User: Which surface of the target, a TfoX domain-containing protein from Pseudomonadota, does this 73-residue minibinder cover?

Target: MNELAAYIEDIFALFGPVSLRRMFGGHGIFRDGVMFGLVFDGTLYLKADAENIAAFEQQGLEQFTYTRQGKLVGLSYYRAPDHLMEDPHDAVRWAQGSFAAALRADRKRAQRTKRHPAF

Starting binder: PPFLGLGLLGPDYEEVASYNPEFASYVDNFLDIIEALFALDDEGDREIKLSIFREYREDTRQFAREVVAAARQ

Reply: Its second and third helices cover strands, loops and part of a helix. There, the target's hydrophobic F24, Y66, V73 and L75 lie among its basic R21, R68, K71 and R109. All structures and changes in binding here are computed, not measured. Each round is compared with the parent, the best design so far.

User: What does E22I do in the second helix?

Reply: It is predicted to weaken binding and is dropped. The glutamate pairs with target R21, hydrogen-bonds to S19 and rests against F30 and G33. Isoleucine cannot make those polar bonds, but the variant has no reliable modelled placement, so the cause is uncertain.

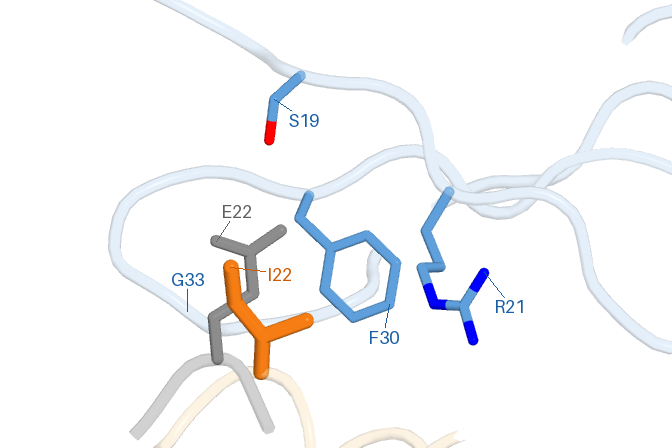
E22I near target S19, R21, F30 and G33, with the old side chain gray, the new one orange and target residues blue. Dashes in these pictures mark polar contacts in a single prediction; some don't hold up in repeat predictions, and the text doesn't count them.

User: And Y56L, in the third helix?

Reply: This is a far better predicted binder and becomes the parent. Tyrosine touches target F24 and G25 and hydrogen-bonds to Y66, whereas leucine lies against Y66. The binder shifts, bringing its I33 to target Y66 and its A36 to target V73. The smaller side chain may let the helices settle more snugly.

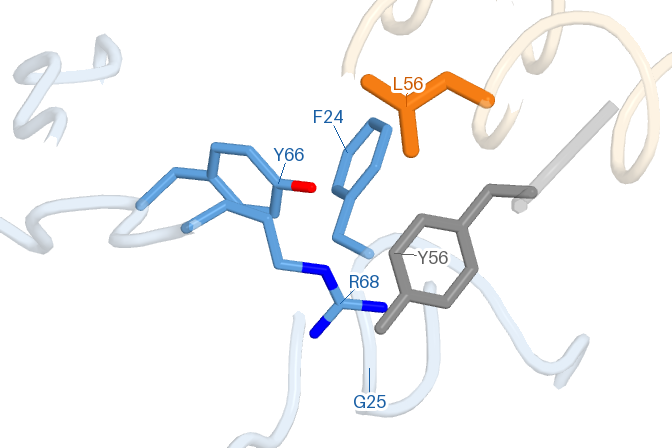
Y56L with target F24, G25, Y66 and R68.

User: What about D32E, in the second helix?

Reply: It is expected to enhance affinity and joins Y56L in the parent. Aspartate pairs with target R109. Glutamate instead forms a salt bridge with K47, touches L75 and hydrogen-bonds to the side chain and backbone of S76. Since the charge is unchanged, the extra reach probably explains the gain.

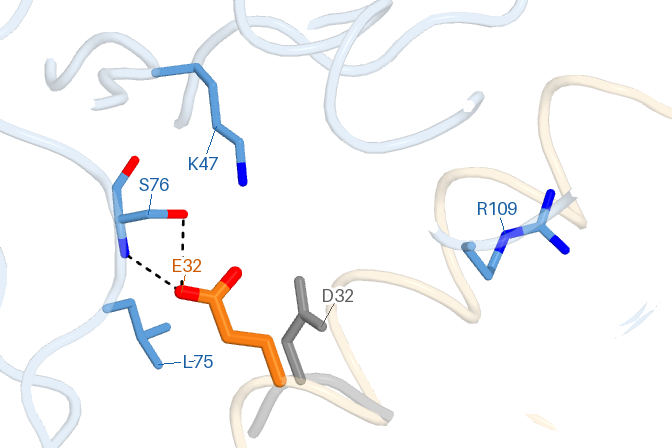
D32E with target K47, L75, S76 and R109.

User: How does E32N compare?

Reply: It is predicted to be damaging, so E32 stays. Asparagine hydrogen-bonds to target R109 and gives up K47, L75 and S76. Like aspartate, it seems too short for that site, and it also lacks the charge.

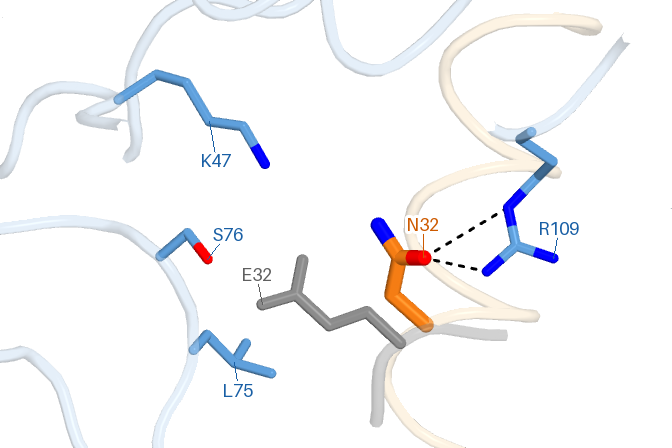
E32N with target K47, L75, S76 and R109.

User: What happens with Y26F in the same helix?

Reply: The substitution is predicted to be tolerated, with no gain, so the parent stands. Both rings contact target R21 and M23, and phenylalanine adds F24. The tyrosine makes no hydrogen bond to the target in this parent, which may make its hydroxyl dispensable.

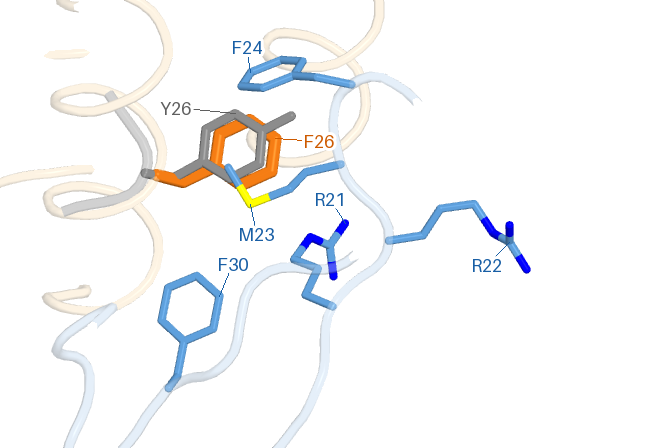
Y26F with target R21, R22, M23, F24 and F30.

User: And I33F, two turns along?

Reply: Predicted binding is about the same, and I33 remains. Phenylalanine keeps the isoleucine's contacts with target F24, Y66 and L75 and adds V73. However, binder E32 loses its contacts with target L75 and the S76 backbone, so gains and losses may cancel.

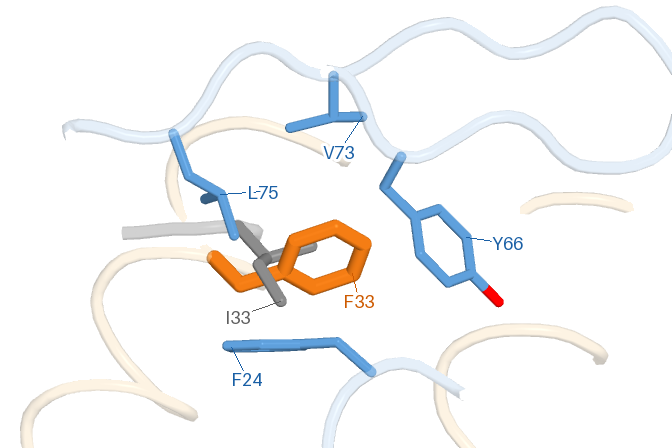
I33F with target F24, Y66, V73 and L75.

User: What does D59E do in the third helix?

Reply: It is predicted to be advantageous and is carried forward with Y56L and D32E. The aspartate has no consistent partner, while glutamate lies against target F24 and hydrogen-bonds to its backbone. One more methylene apparently brings that loop within reach.

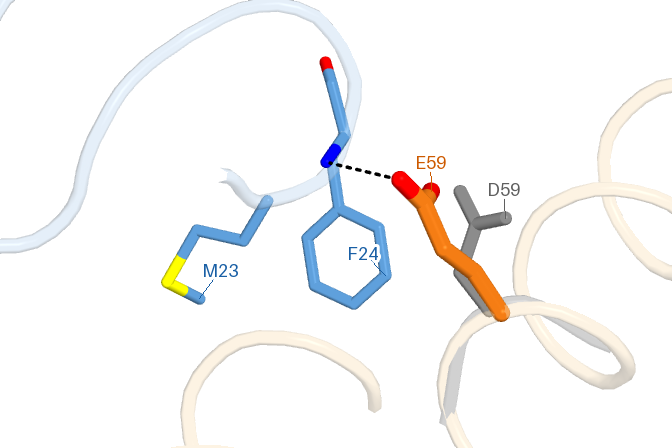
D59E with target M23 and F24.

User: How does I33F fare on this parent?

Reply: Here it gives a poorer predicted binder and is set aside. The ring again adds target V73 to F24, Y66 and L75, but binder Y26 and F30 lose touch with target F24, and binder E22 loses its salt bridge to R21. With binder E59 also against F24, there may be less room for extra bulk.

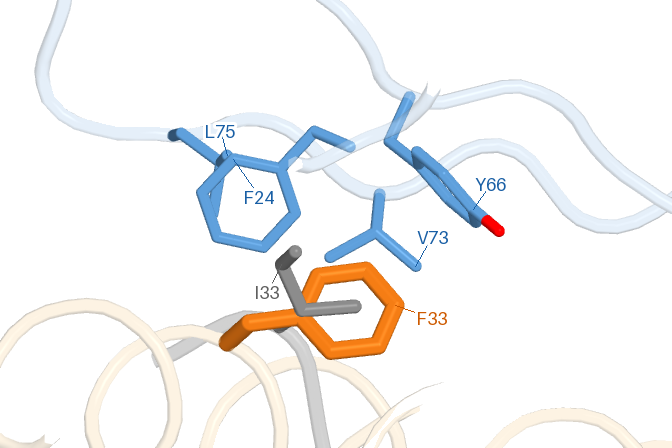
I33F with target F24, Y66, V73 and L75.

User: What about L37F, in the second helix?

Reply: Expected affinity hardly changes, so L37 is kept. Leucine touches target K71, and phenylalanine also reaches Y66, R68 and V73. That may be offset elsewhere, as binder L56 leaves target Y66 and binder E55 loses its hydrogen bond to target Q69.

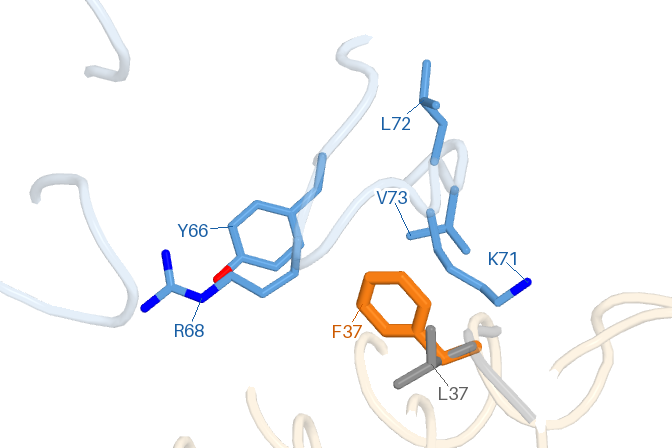
L37F with target Y66, R68, K71, L72 and V73.

User: What does E22D do?

Reply: It is predicted to weaken binding greatly, and E22 stays. Aspartate still pairs with target R21 but loses the glutamate's contact with F30, and binder S25 loses its hydrogen bond to the backbone of target M35. The shorter side chain may pull the helix out of position to keep its salt bridge.

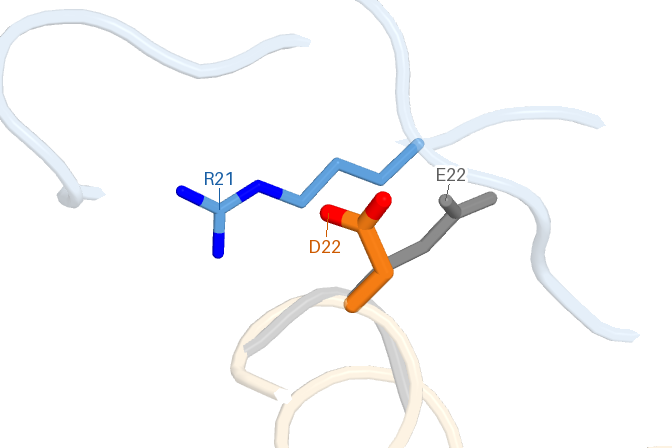
E22D with target R21, the old binder overlaid on the new pose.

User: And I52N, in the third helix?

Reply: This is a far poorer predicted binder and is not kept. Isoleucine rests against target R68, Q69 and K71, while asparagine contacts only R68, hydrogen-bonding to its backbone. Those target side chains have nonpolar stems, and covering them seems to be worth more than the new bond.

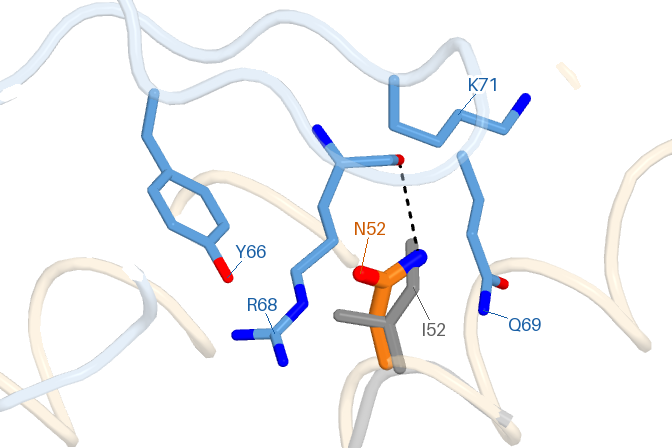
I52N with target Y66, R68, Q69 and K71.

User: What comes of L6E, in a binder loop?

Reply: It is predicted to be neutral, leaving the parent unchanged. Neither leucine nor glutamate makes a lasting contact with the target, which probably explains why the added charge matters little.

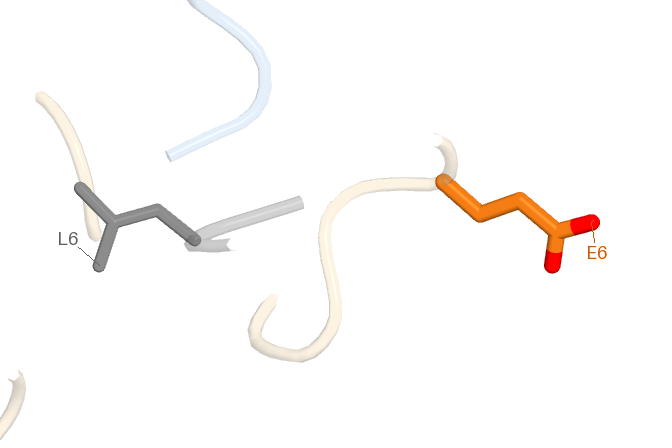
L6E with the old binder overlaid on the new pose and no target residue near enough to draw.

User: How about D28H, in the second helix?

Reply: Predicted binding holds level, and D28 remains. Aspartate pairs with target R109 but sits near the negative D106. Histidine hydrogen-bonds to D106 and still touches R109. Removing a repulsion along with a salt bridge may be an even trade.

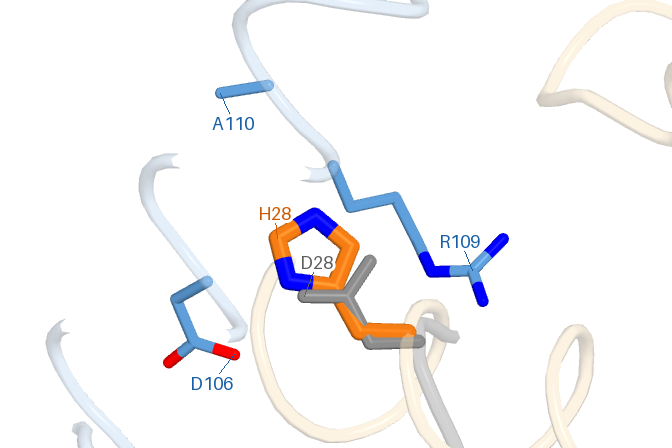
D28H with target D106, R109 and A110.

User: And L40Q, in the loop after that helix?

Reply: It is predicted to be tolerated without benefit, so the parent keeps L40. Leucine's contact with target V73 gives way to hydrogen bonds with K71 and the L72 backbone. Polar and nonpolar contacts appear to serve about equally here.

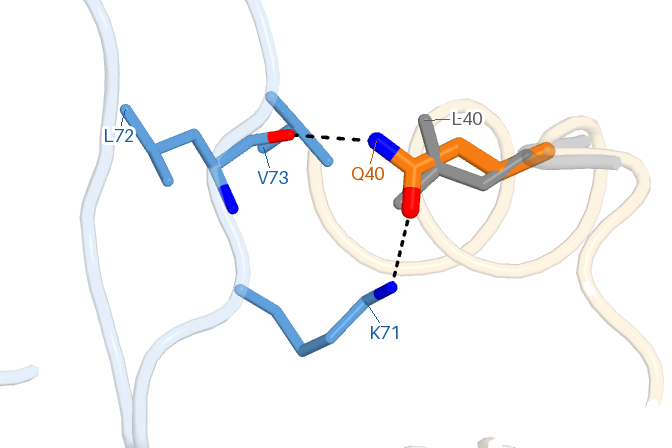
L40Q with target K71, L72 and V73.

User: What does E22Q do?

Reply: It is expected to leave affinity much the same and is not adopted. Glutamine loses the salt bridge to target R21 but stays against F30. Taken with isoleucine and aspartate, this suggests that a long polar side chain matters more here than charge.

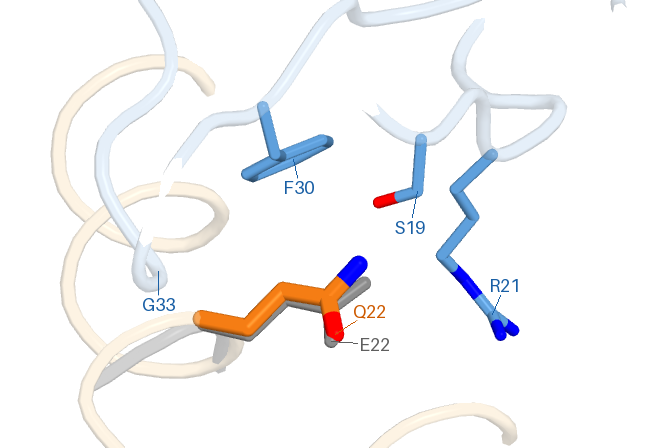
E22Q with target S19, R21, F30 and G33.

User: How does I52S fare?

Reply: It is expected to reduce affinity sharply, so I52 stays. Serine only grazes target R68, where isoleucine spans R68, Q69 and K71. Binder S51 and E55 also lose their hydrogen bonds to target Q69. As with asparagine, lost hydrophobic bulk is the likely cause.

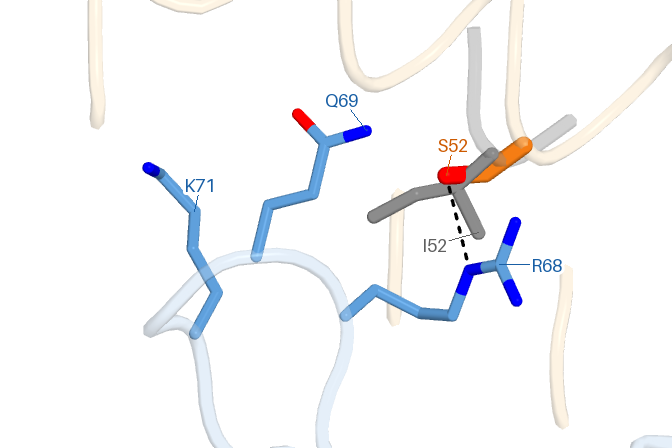
I52S with target R68, Q69 and K71.

User: Which design comes out best overall?

Reply: The one carrying Y56L, D32E and D59E is a far better predicted binder than the start, with a confidently modelled interface.

Its sequence: PPFLGLGLLGPDYEEVASYNPEFASYVDNFLEIIEALFALDDEGDREIKLSIFRELREETRQFAREVVAAARQ

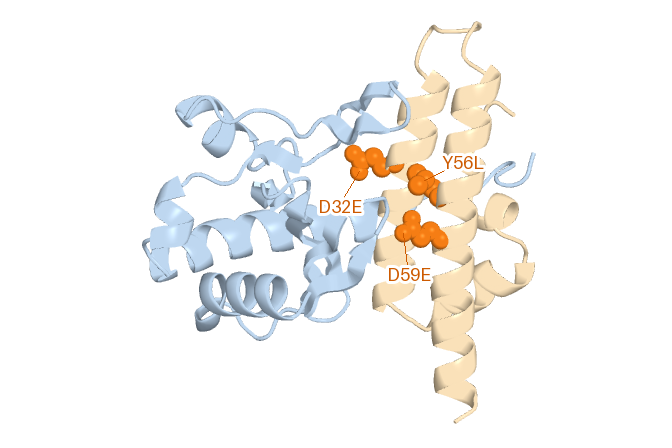
The whole final complex, with the target pale blue, the binder pale orange and the side chains that differ from the start as orange spheres.

User: What does this target want from a binder?

Reply: The predictions favor aliphatic side chains against the target's F24 and its stretch from Y66 to L75: leucine at binder position 56 and isoleucine at 52 and 33. They also favor polar side chains with reach: glutamate at 32 for target K47 and S76, glutamate at 59 for the target F24 backbone, and glutamate or glutamine at 22 beside target F30. Either tyrosine or phenylalanine suits binder position 26, while 6, 28, 37 and 40 each accept the one alternative tried.

They disfavor small polar residues at 52, tyrosine at 56, isoleucine at 22, and shorter side chains at 22, 32 or 59. Phenylalanine at 33 is neutral or damaging depending on the parent, and extra contacts at one position seem to help little when other residues lose theirs.